User: The target is glutathione S-transferase.

Target sequence: MTRLFGFYTQNTLKCLYTLEELGTDYDFHLVDLFKGEQRQDDFLKLNPVGKVPVLQVGDESLFESGAICRYLANAAGSDSYPADPMDRAKVDQWMDFFSVHLGHWLNTQYFENVIKVKAQMGEPNMEKCAEARKFALTQMAIVDTHLAEHTYLCGDQLTIADLFAFAYIEQVEHLDFSWNDFPHAKAWFDRIESRGSIQRGRAKVTPL

Starting minibinder sequence: MSESERRFEELEEELARYIERRGIDPETAQRLRLVVYVLFFAPDMDDDDVEEFFEQNDSNDLADEAYEFMREFFRR

In silico complex, binder last:
Amino acid sequence: MTRLFGFYTQNTLKCLYTLEELGTDYDFHLVDLFKGEQRQDDFLKLNPVGKVPVLQVGDESLFESGAICRYLANAAGSDSYPADPMDRAKVDQWMDFFSVHLGHWLNTQYFENVIKVKAQMGEPNMEKCAEARKFALTQMAIVDTHLAEHTYLCGDQLTIADLFAFAYIEQVEHLDFSWNDFPHAKAWFDRIESRGSIQRGRAKVTPL
Amino acid sequence: MSESERRFEELEEELARYIERRGIDPETAQRLRLVVYVLFFAPDMDDDDVEEFFEQNDSNDLADEAYEFMREFFRR
């Protein structure tokens, strides 16, 4: 039995995209972050850090969305996480790039300019937003240049890096951003977005 | 206008009607709006940001009401 513990949020969505792309049979179990369920004793036995998502497979549990996505692809024997060491390292390279760099700058803008504004949680930190925007655009240009020569982040075939990156990059639809400056990334984005796995993963974040 | 922007405007309108129908006081209404808006944007939010929001905004008592509103909204 494979069960994903999560909420309606980005890191859970990364795992949902991967599960749906692989066609893995799974159950989605809601952990209500608004009610603090991630801090209760029964959940802390699954993940002592008290964070979602968590993947449960039989009696084993695994946390960290990137580790979960890698495990799922490995367990399925999928080429979306290739076995060749260099090919695998390039998947890891892009996943880490998004987790540590570009994705961080997109998340910063999303929280400051979208969430704070729409939820009226105080004023956006304009200096933080300007910095995040500058780094995000510079790094997006790097991604766009790379995708001018590659269909997917790691070459001619989809990998879990593309699904992982898509969950970050789709935030741009809510930001001050123009695809006109990044046509190759746009072509890639449209290619990923058209996949049934993306549509099915988005549907799982119910009731939204 | 994007589809997301149009859907958010619909959400705002429906929530305003909901608040009026229920006679929810202004202070409670503002707290409910915050939970509903966070839920609408949640698929693109980092989990830590959601937790930070609720640690700073004592609105946990409204979560179930917000979920019920959101379920009805998305069923349309």

All structures and binding outcomes here are computed predictions, not measurements.

For the first trial, is a gain, a loss or no change predicted from D44S in the binder?

Reply: A large predicted gain. The binder's D44 hydrogen-bonds to the target's H174, but it also sits near the like charge of E170. Serine gives up that bond while keeping the packing against the target's Y110 and Q171 and the backbone hydrogen bond to Q171. Relief of charge repulsion is the likely benefit. D44S is carried forward as the running best.

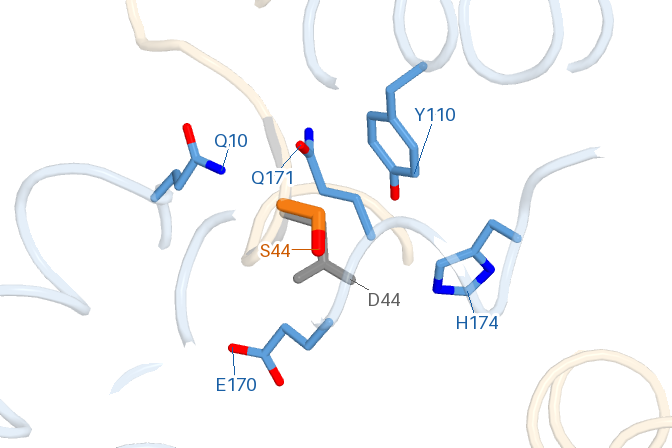
D44S beside target Q10, Y110, E170, Q171 and H174, with the old side chain gray, the new one orange and target residues blue. In every panel, a dashed line is a polar contact in that particular model; the text counts only contacts that most of the models share.

User: Is the A42E variant predicted to be a stronger binder than the running best?

Reply: No, it is predicted to be much weaker. A42, in the binder's second helix, rests against the target's Y8. The glutamate variant cannot be placed reliably, so its contacts are unknown. A long, charged side chain may simply not fit where the methyl group sits.

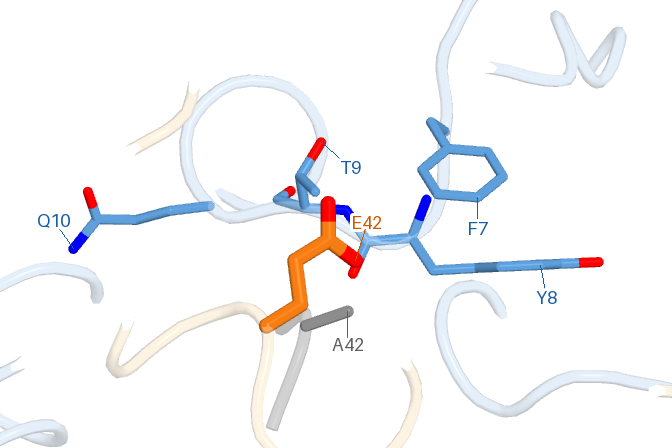
A42E laid onto the earlier design's pose, with target F7, Y8, T9 and Q10.

User: Is M45Y harmful or helpful to the modelled complex?

Reply: Very harmful. M45, in the loop after the binder's second helix, packs against the target's Y110 and I115 and forms a backbone-to-backbone hydrogen bond with Q10. No trustworthy binding arrangement emerges with tyrosine. Perhaps its rigid ring cannot follow the shape that flexible methionine fills.

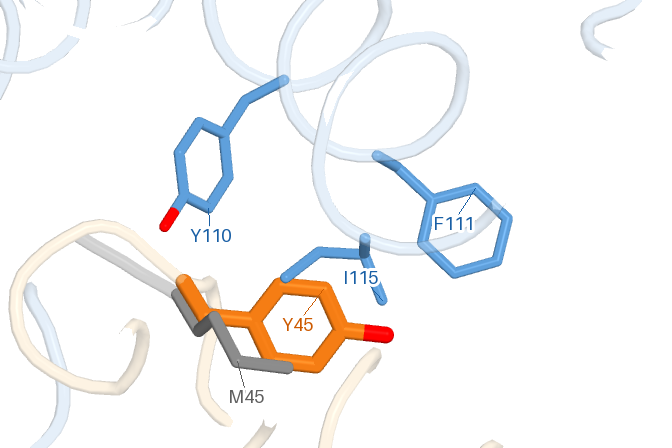
M45Y with target Y110, F111 and I115.

User: With D49A and Q56S, is predicted binding tightened or loosened?

Reply: Loosened, by the look of it. Both lie in the binder's third helix. Alanine keeps D49's contact with the target's F111, whereas serine hardly reaches the target's M121, against which Q56 packs. That lost reach could explain the drop, though this trial cannot separate the substitutions.

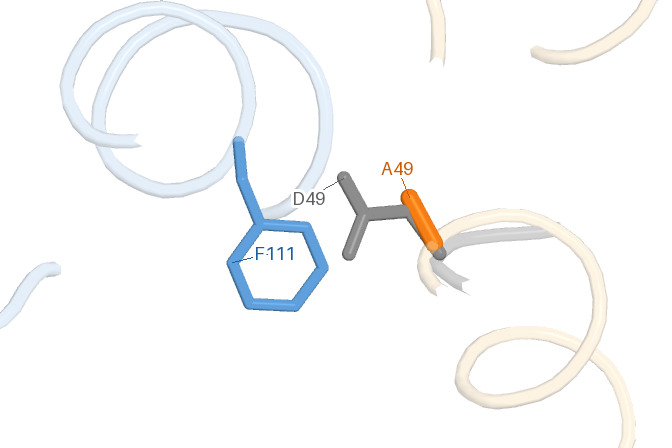
D49A next to target F111.

User: Would A42T with N60F be expected to bind any differently from the running best?

Reply: Yes, more weakly in the prediction. Threonine extends position 42's contact from the target's Y8 to F7 and T9 as well. In the binder's fourth helix, N60 only grazes the target's F34, while phenylalanine lies against both F34 and K35. The added contacts do not explain the loss, though crowding at either site is possible.

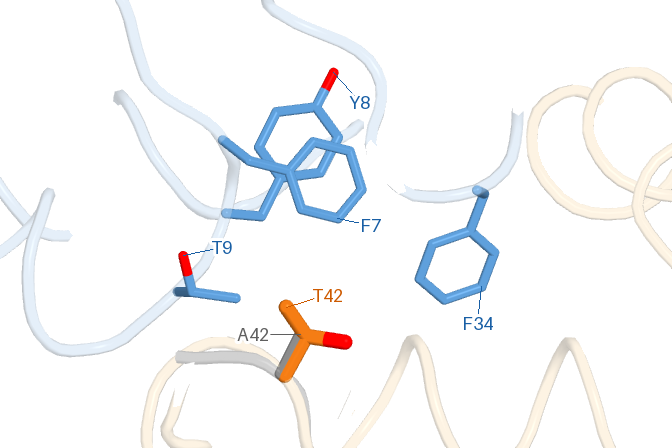
A42T among target F7, Y8, T9 and F34.

User: Describe the change in predicted affinity resulting from Q30A and Y37F.

Reply: Predicted affinity falls. In the binder's second helix, Q30 lightly touches the target's Q120, and alanine has no lasting contact. Position 37 skims the target's K118 with either ring. Packing is also lost elsewhere, including that of binder L34 against target Q120, so the cost may be indirect and cannot be assigned to either substitution.

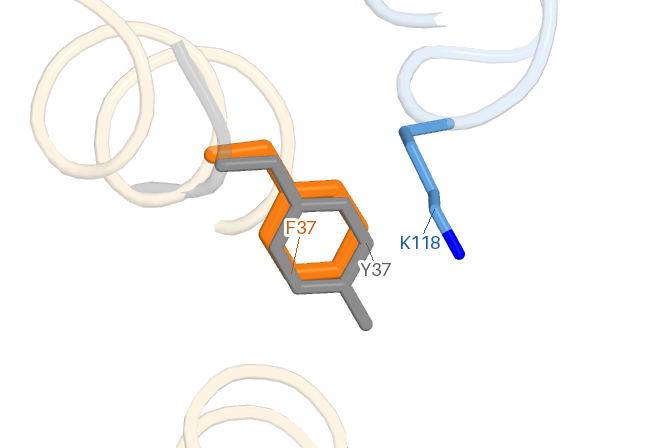
Y37F near target K118.

User: Gain, loss or no change in predicted binding from D48Q and F53Y?

Reply: A large predicted loss. D48, in the binder's third helix, forms a salt bridge with the target's K51, which neutral glutamine scarcely contacts. Binder F53 packs against target A119 and M121, while tyrosine keeps only M121. Both the missing charge pair and a new hydroxyl beside a nonpolar patch could contribute.

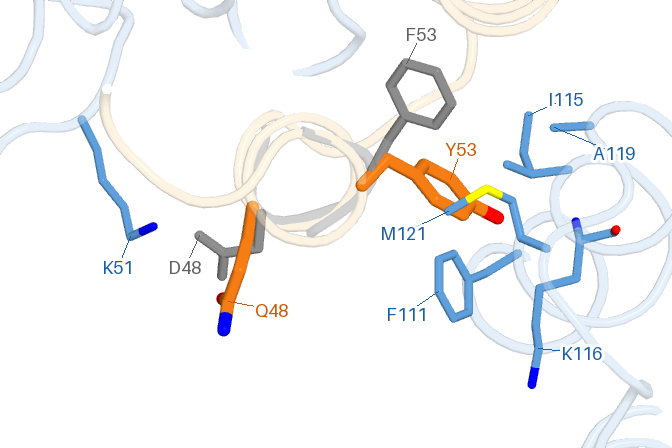
F53Y and D48Q with target K51, F111, I115, K116, A119 and M121.

User: Is the M45I variant expected to bind more strongly than the running best?

Reply: No, weaker binding is expected. Isoleucine retains methionine's backbone bond to the target's Q10 and its packing with Y110 and I115, while contacts elsewhere are both gained and lost. No clear cause stands out. Together with M45Y, this suggests that the site prefers a flexible, unbranched side chain.

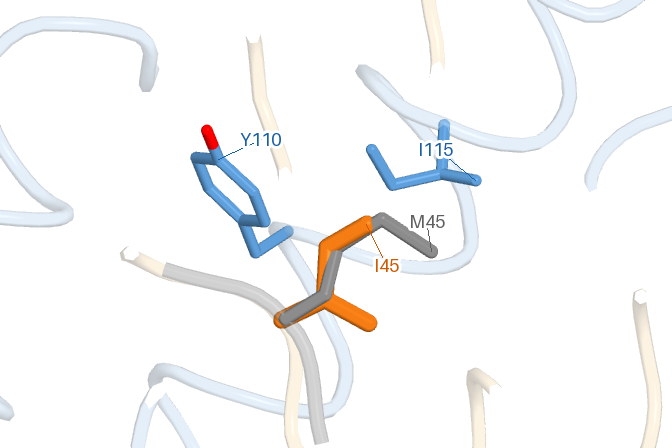
M45I against target Y110 and I115.

User: Is F8R predicted to harm or help the complex?

Reply: To harm it. F8, in the binder's first helix, lies against the target's K118. An aromatic ring suits lysine's hydrocarbon stem and charged tip, whereas arginine brings a second positive charge close. Repulsion probably replaces a favorable contact.

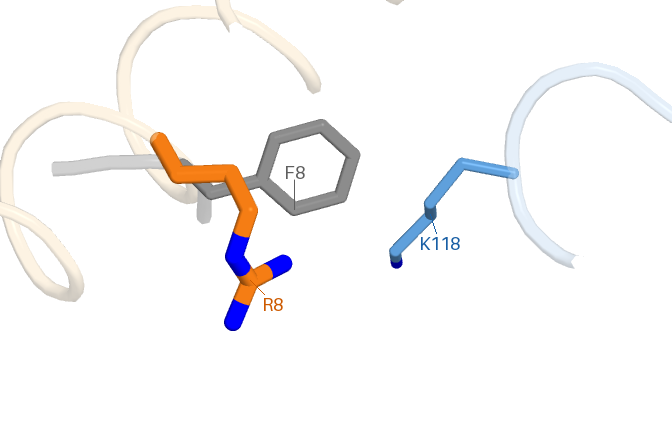
F8R beside target K118.

User: With E52F, is modelled binding tightened or loosened?

Reply: Loosened, it appears. E52, in the binder's third helix, rests on the target's M121, and phenylalanine settles against F111 instead. The backbone hydrogen bond between binder P43 and target Q10 also disappears, as does the packing of binder S44 with target Q171. The ring may nudge the binder out of position.

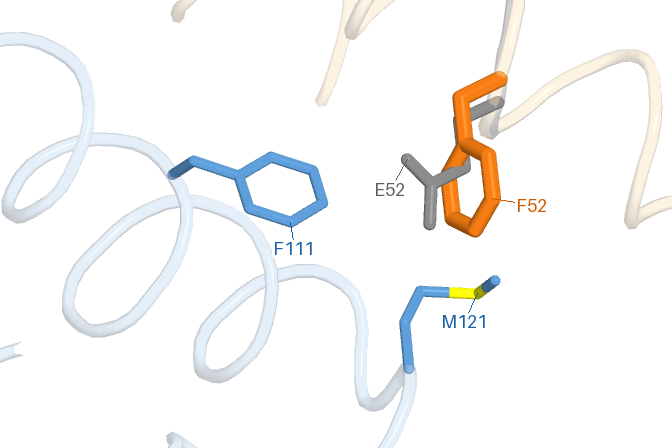
E52F with target F111 and M121.

User: Would E52A leave predicted binding any different from that of the running best?

Reply: No, essentially no different. Alanine keeps only a glancing contact with the target's M121, so glutamate's packing there seems dispensable. That points to the added ring as the likelier trouble in E52F. The running best still carries D44S alone.

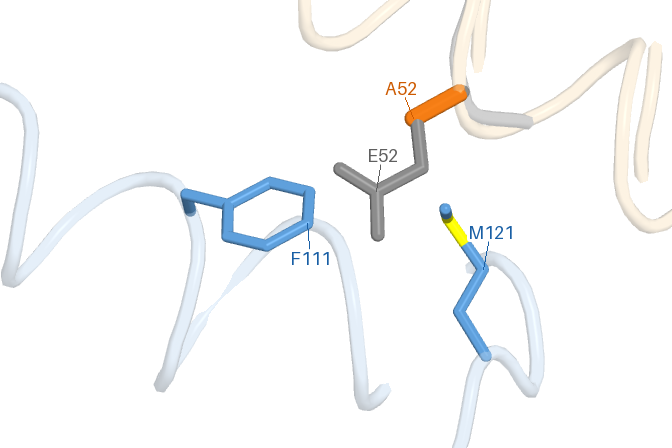
E52A with target F111 and M121.

User: How does predicted affinity change with N60S?

Reply: Predicted affinity rises. The binder's N60 just brushes the target's F34, and serine is similarly marginal beside F34 and K35. Binder Y37 gains packing against target K118, but that also happens in variants that fare worse, so the contacts leave the improvement unexplained. N60S joins D44S in the running best.

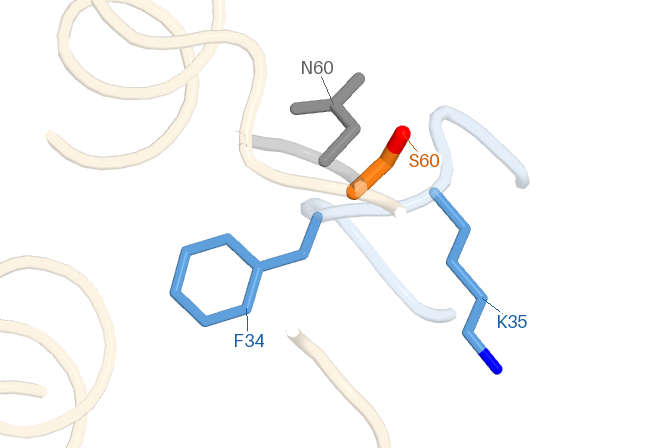
N60S near target F34 and K35.

User: Is the prediction a gain, a loss or no change for F41K with D47V?

Reply: A large loss. F41, in the binder's second helix, nestles among the target's Y110, V114, I115, K118 and H174. D47, in the binder's third helix, hydrogen-bonds to target T9 and touches L33. The variant has no reliable placement. Putting a charge in a largely nonpolar pocket and removing a hydrogen-bonding group are both plausible causes.

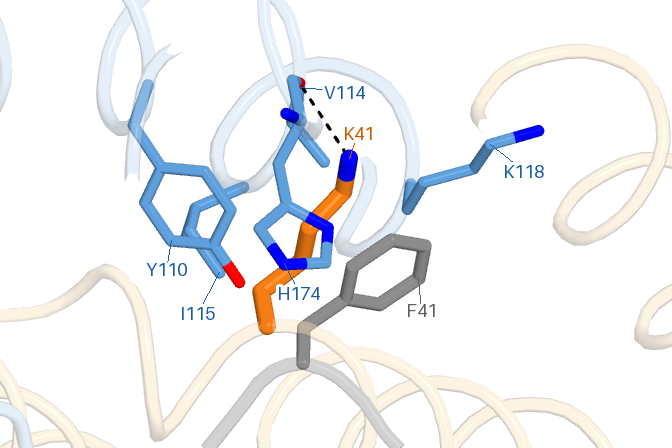
F41K among target Y110, V114, I115, K118 and H174.

User: Is the V35L variant a stronger binder than the running best in the predictions?

Reply: No, it is predicted to be weaker. Both side chains reach from the binder's second helix to the target's F34. With leucine, some packing appears elsewhere, but the binder loses contacts with the target's L33, Q120 and M121. The longer side chain may shift how the helices sit.

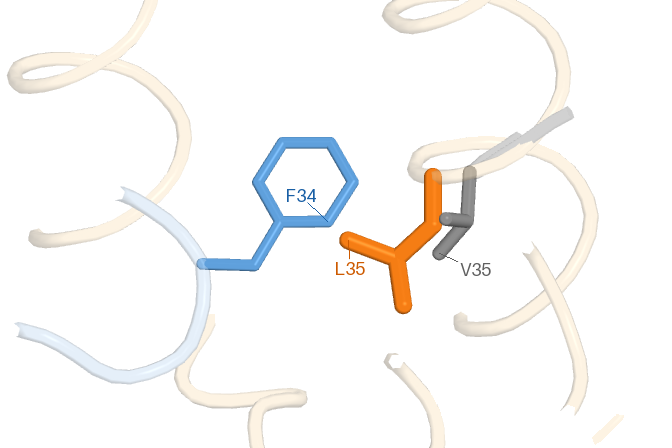
V35L against target F34.

User: Are D46L and F54Q together harmful or helpful to the modelled complex?

Reply: Helpful. In the binder's loop, D46 hardly meets the target's N107, while leucine packs against it. In the third helix, glutamine preserves F54's packing with the target's F34 and adds a hydrogen bond to that residue's backbone. Binder D47 also gains a bond to the backbone of target V52, although binder E51 loses its salt bridge with target K51. Either substitution or both could be responsible, and both enter the running best.

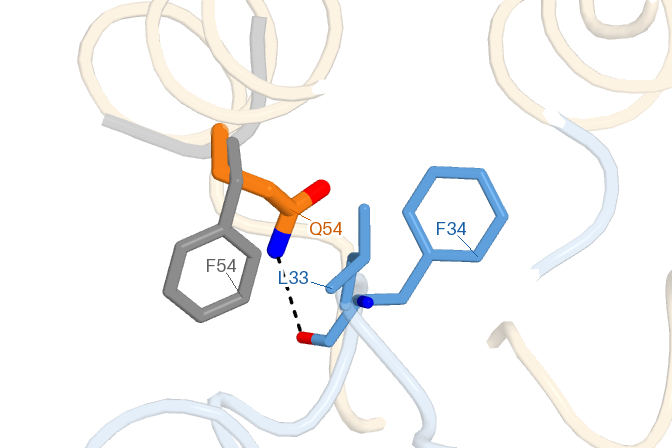
F54Q beside target L33 and F34.

User: With D47W, is binding predicted to tighten or loosen?

Reply: To loosen greatly. The binder's D47 hydrogen-bonds to the target's T9 and to the backbone of V52, and touches L33. Tryptophan lies against L33 and F34 but makes neither bond, and binder M45 loses its packing with target Y110. A small hydrogen-bond acceptor seems to suit this spot far better than a bulky ring.

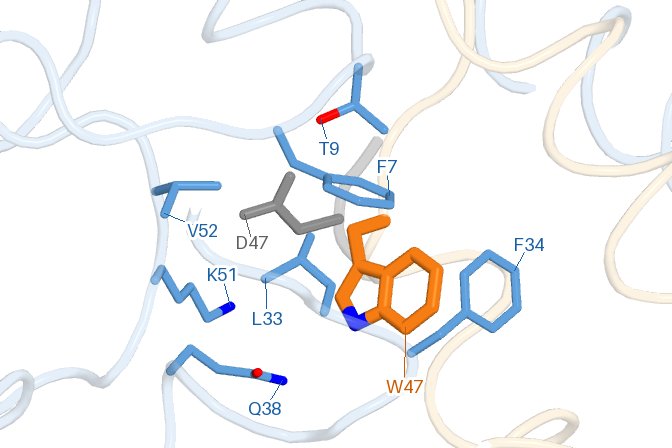
D47W among target F7, T9, L33, F34, Q38, K51 and V52.

User: Would D49A on its own be expected to change how the running best binds?

Reply: No, predicted binding is about the same, and D49 stays. Aspartate and alanine both contact the target's F111, so the charge appears unnecessary. This makes Q56S the likelier cause of the earlier paired loss, although the running best has changed between the two trials.

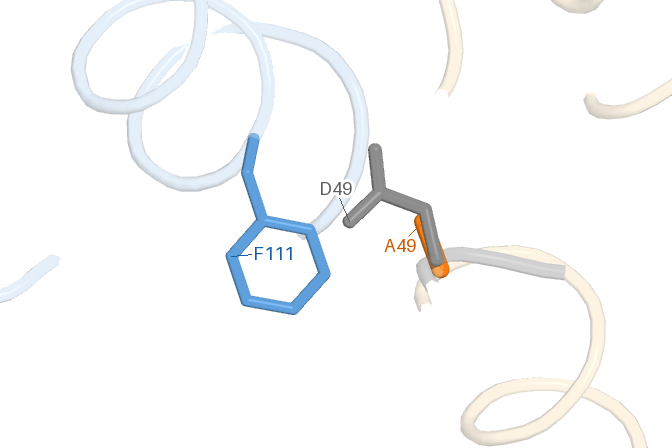
D49A against target F111.

User: Describe what Y67P does to predicted affinity.

Reply: Predicted affinity falls. Y67, in the binder's fourth helix, packs against the target's Y8, D32, F34 and P207 and hydrogen-bonds to D32. Proline contacts only the target's L208. The loss probably reflects the missing ring and hydroxyl, and proline may also distort the helix because it lacks a backbone NH.

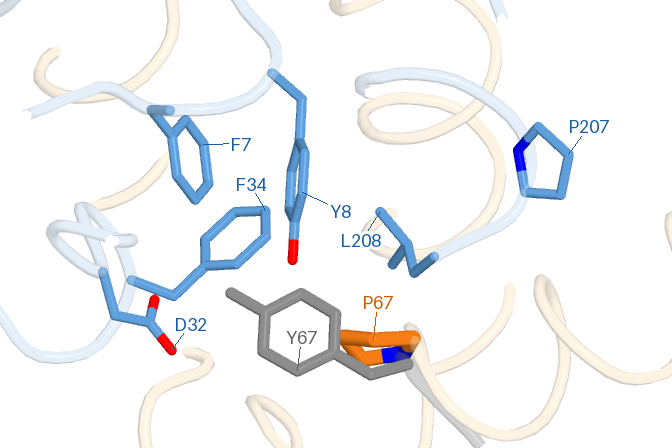
Y67P with target F7, Y8, D32, F34, P207 and L208.

User: Which design is best overall, and what does this target want from a binder?

Reply: The best carries D44S, D46L, F54Q and N60S. It is predicted to bind far better than the start, and its interface is modelled with confidence.

Final sequence: MSESERRFEELEEELARYIERRGIDPETAQRLRLVVYVLFFAPSMLDDDVEEFQEQNDSSDLADEAYEFMREFFRR

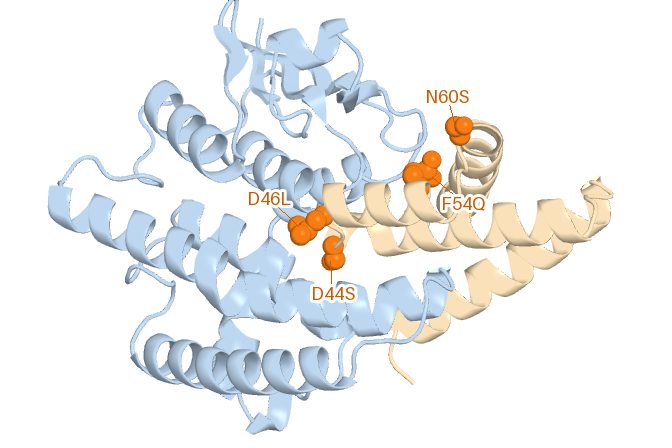
The whole final complex, with the target pale blue, the binder pale orange and side chains that differ from the start as orange spheres.

The predictions favor an interface centered on the end of the binder's second helix and the following loop. There, an aromatic F41 and a flexible M45 cover the target's Y110 and I115, a small A42 meets the target's Y8, and the binder's backbone hydrogen-bonds to target Q10. The clearest gain comes from a small, neutral serine at binder position 44, near the target's acidic E170.

In the third helix, they favor aspartate at 47 for bonding to the target's T9 and V52. Paired trials also support the binder's acidic D48 facing target K51 and nonpolar F53 by target M121, as well as the combination of binder L46 and Q54. Around the target's F34, the preferred binder residues are a compact V35, a small S60 and an aromatic, hydrogen-bonding Y67, while the ring of binder F8 suits target K118. Binder positions 49 and 52 each tolerate alanine.

The predictions argue against like charges near the target's E170 or K118. In the binder, they also disfavor larger side chains at 35 and 42, bulky rings at 47 and 52, branching or a ring at 45, and proline at 67.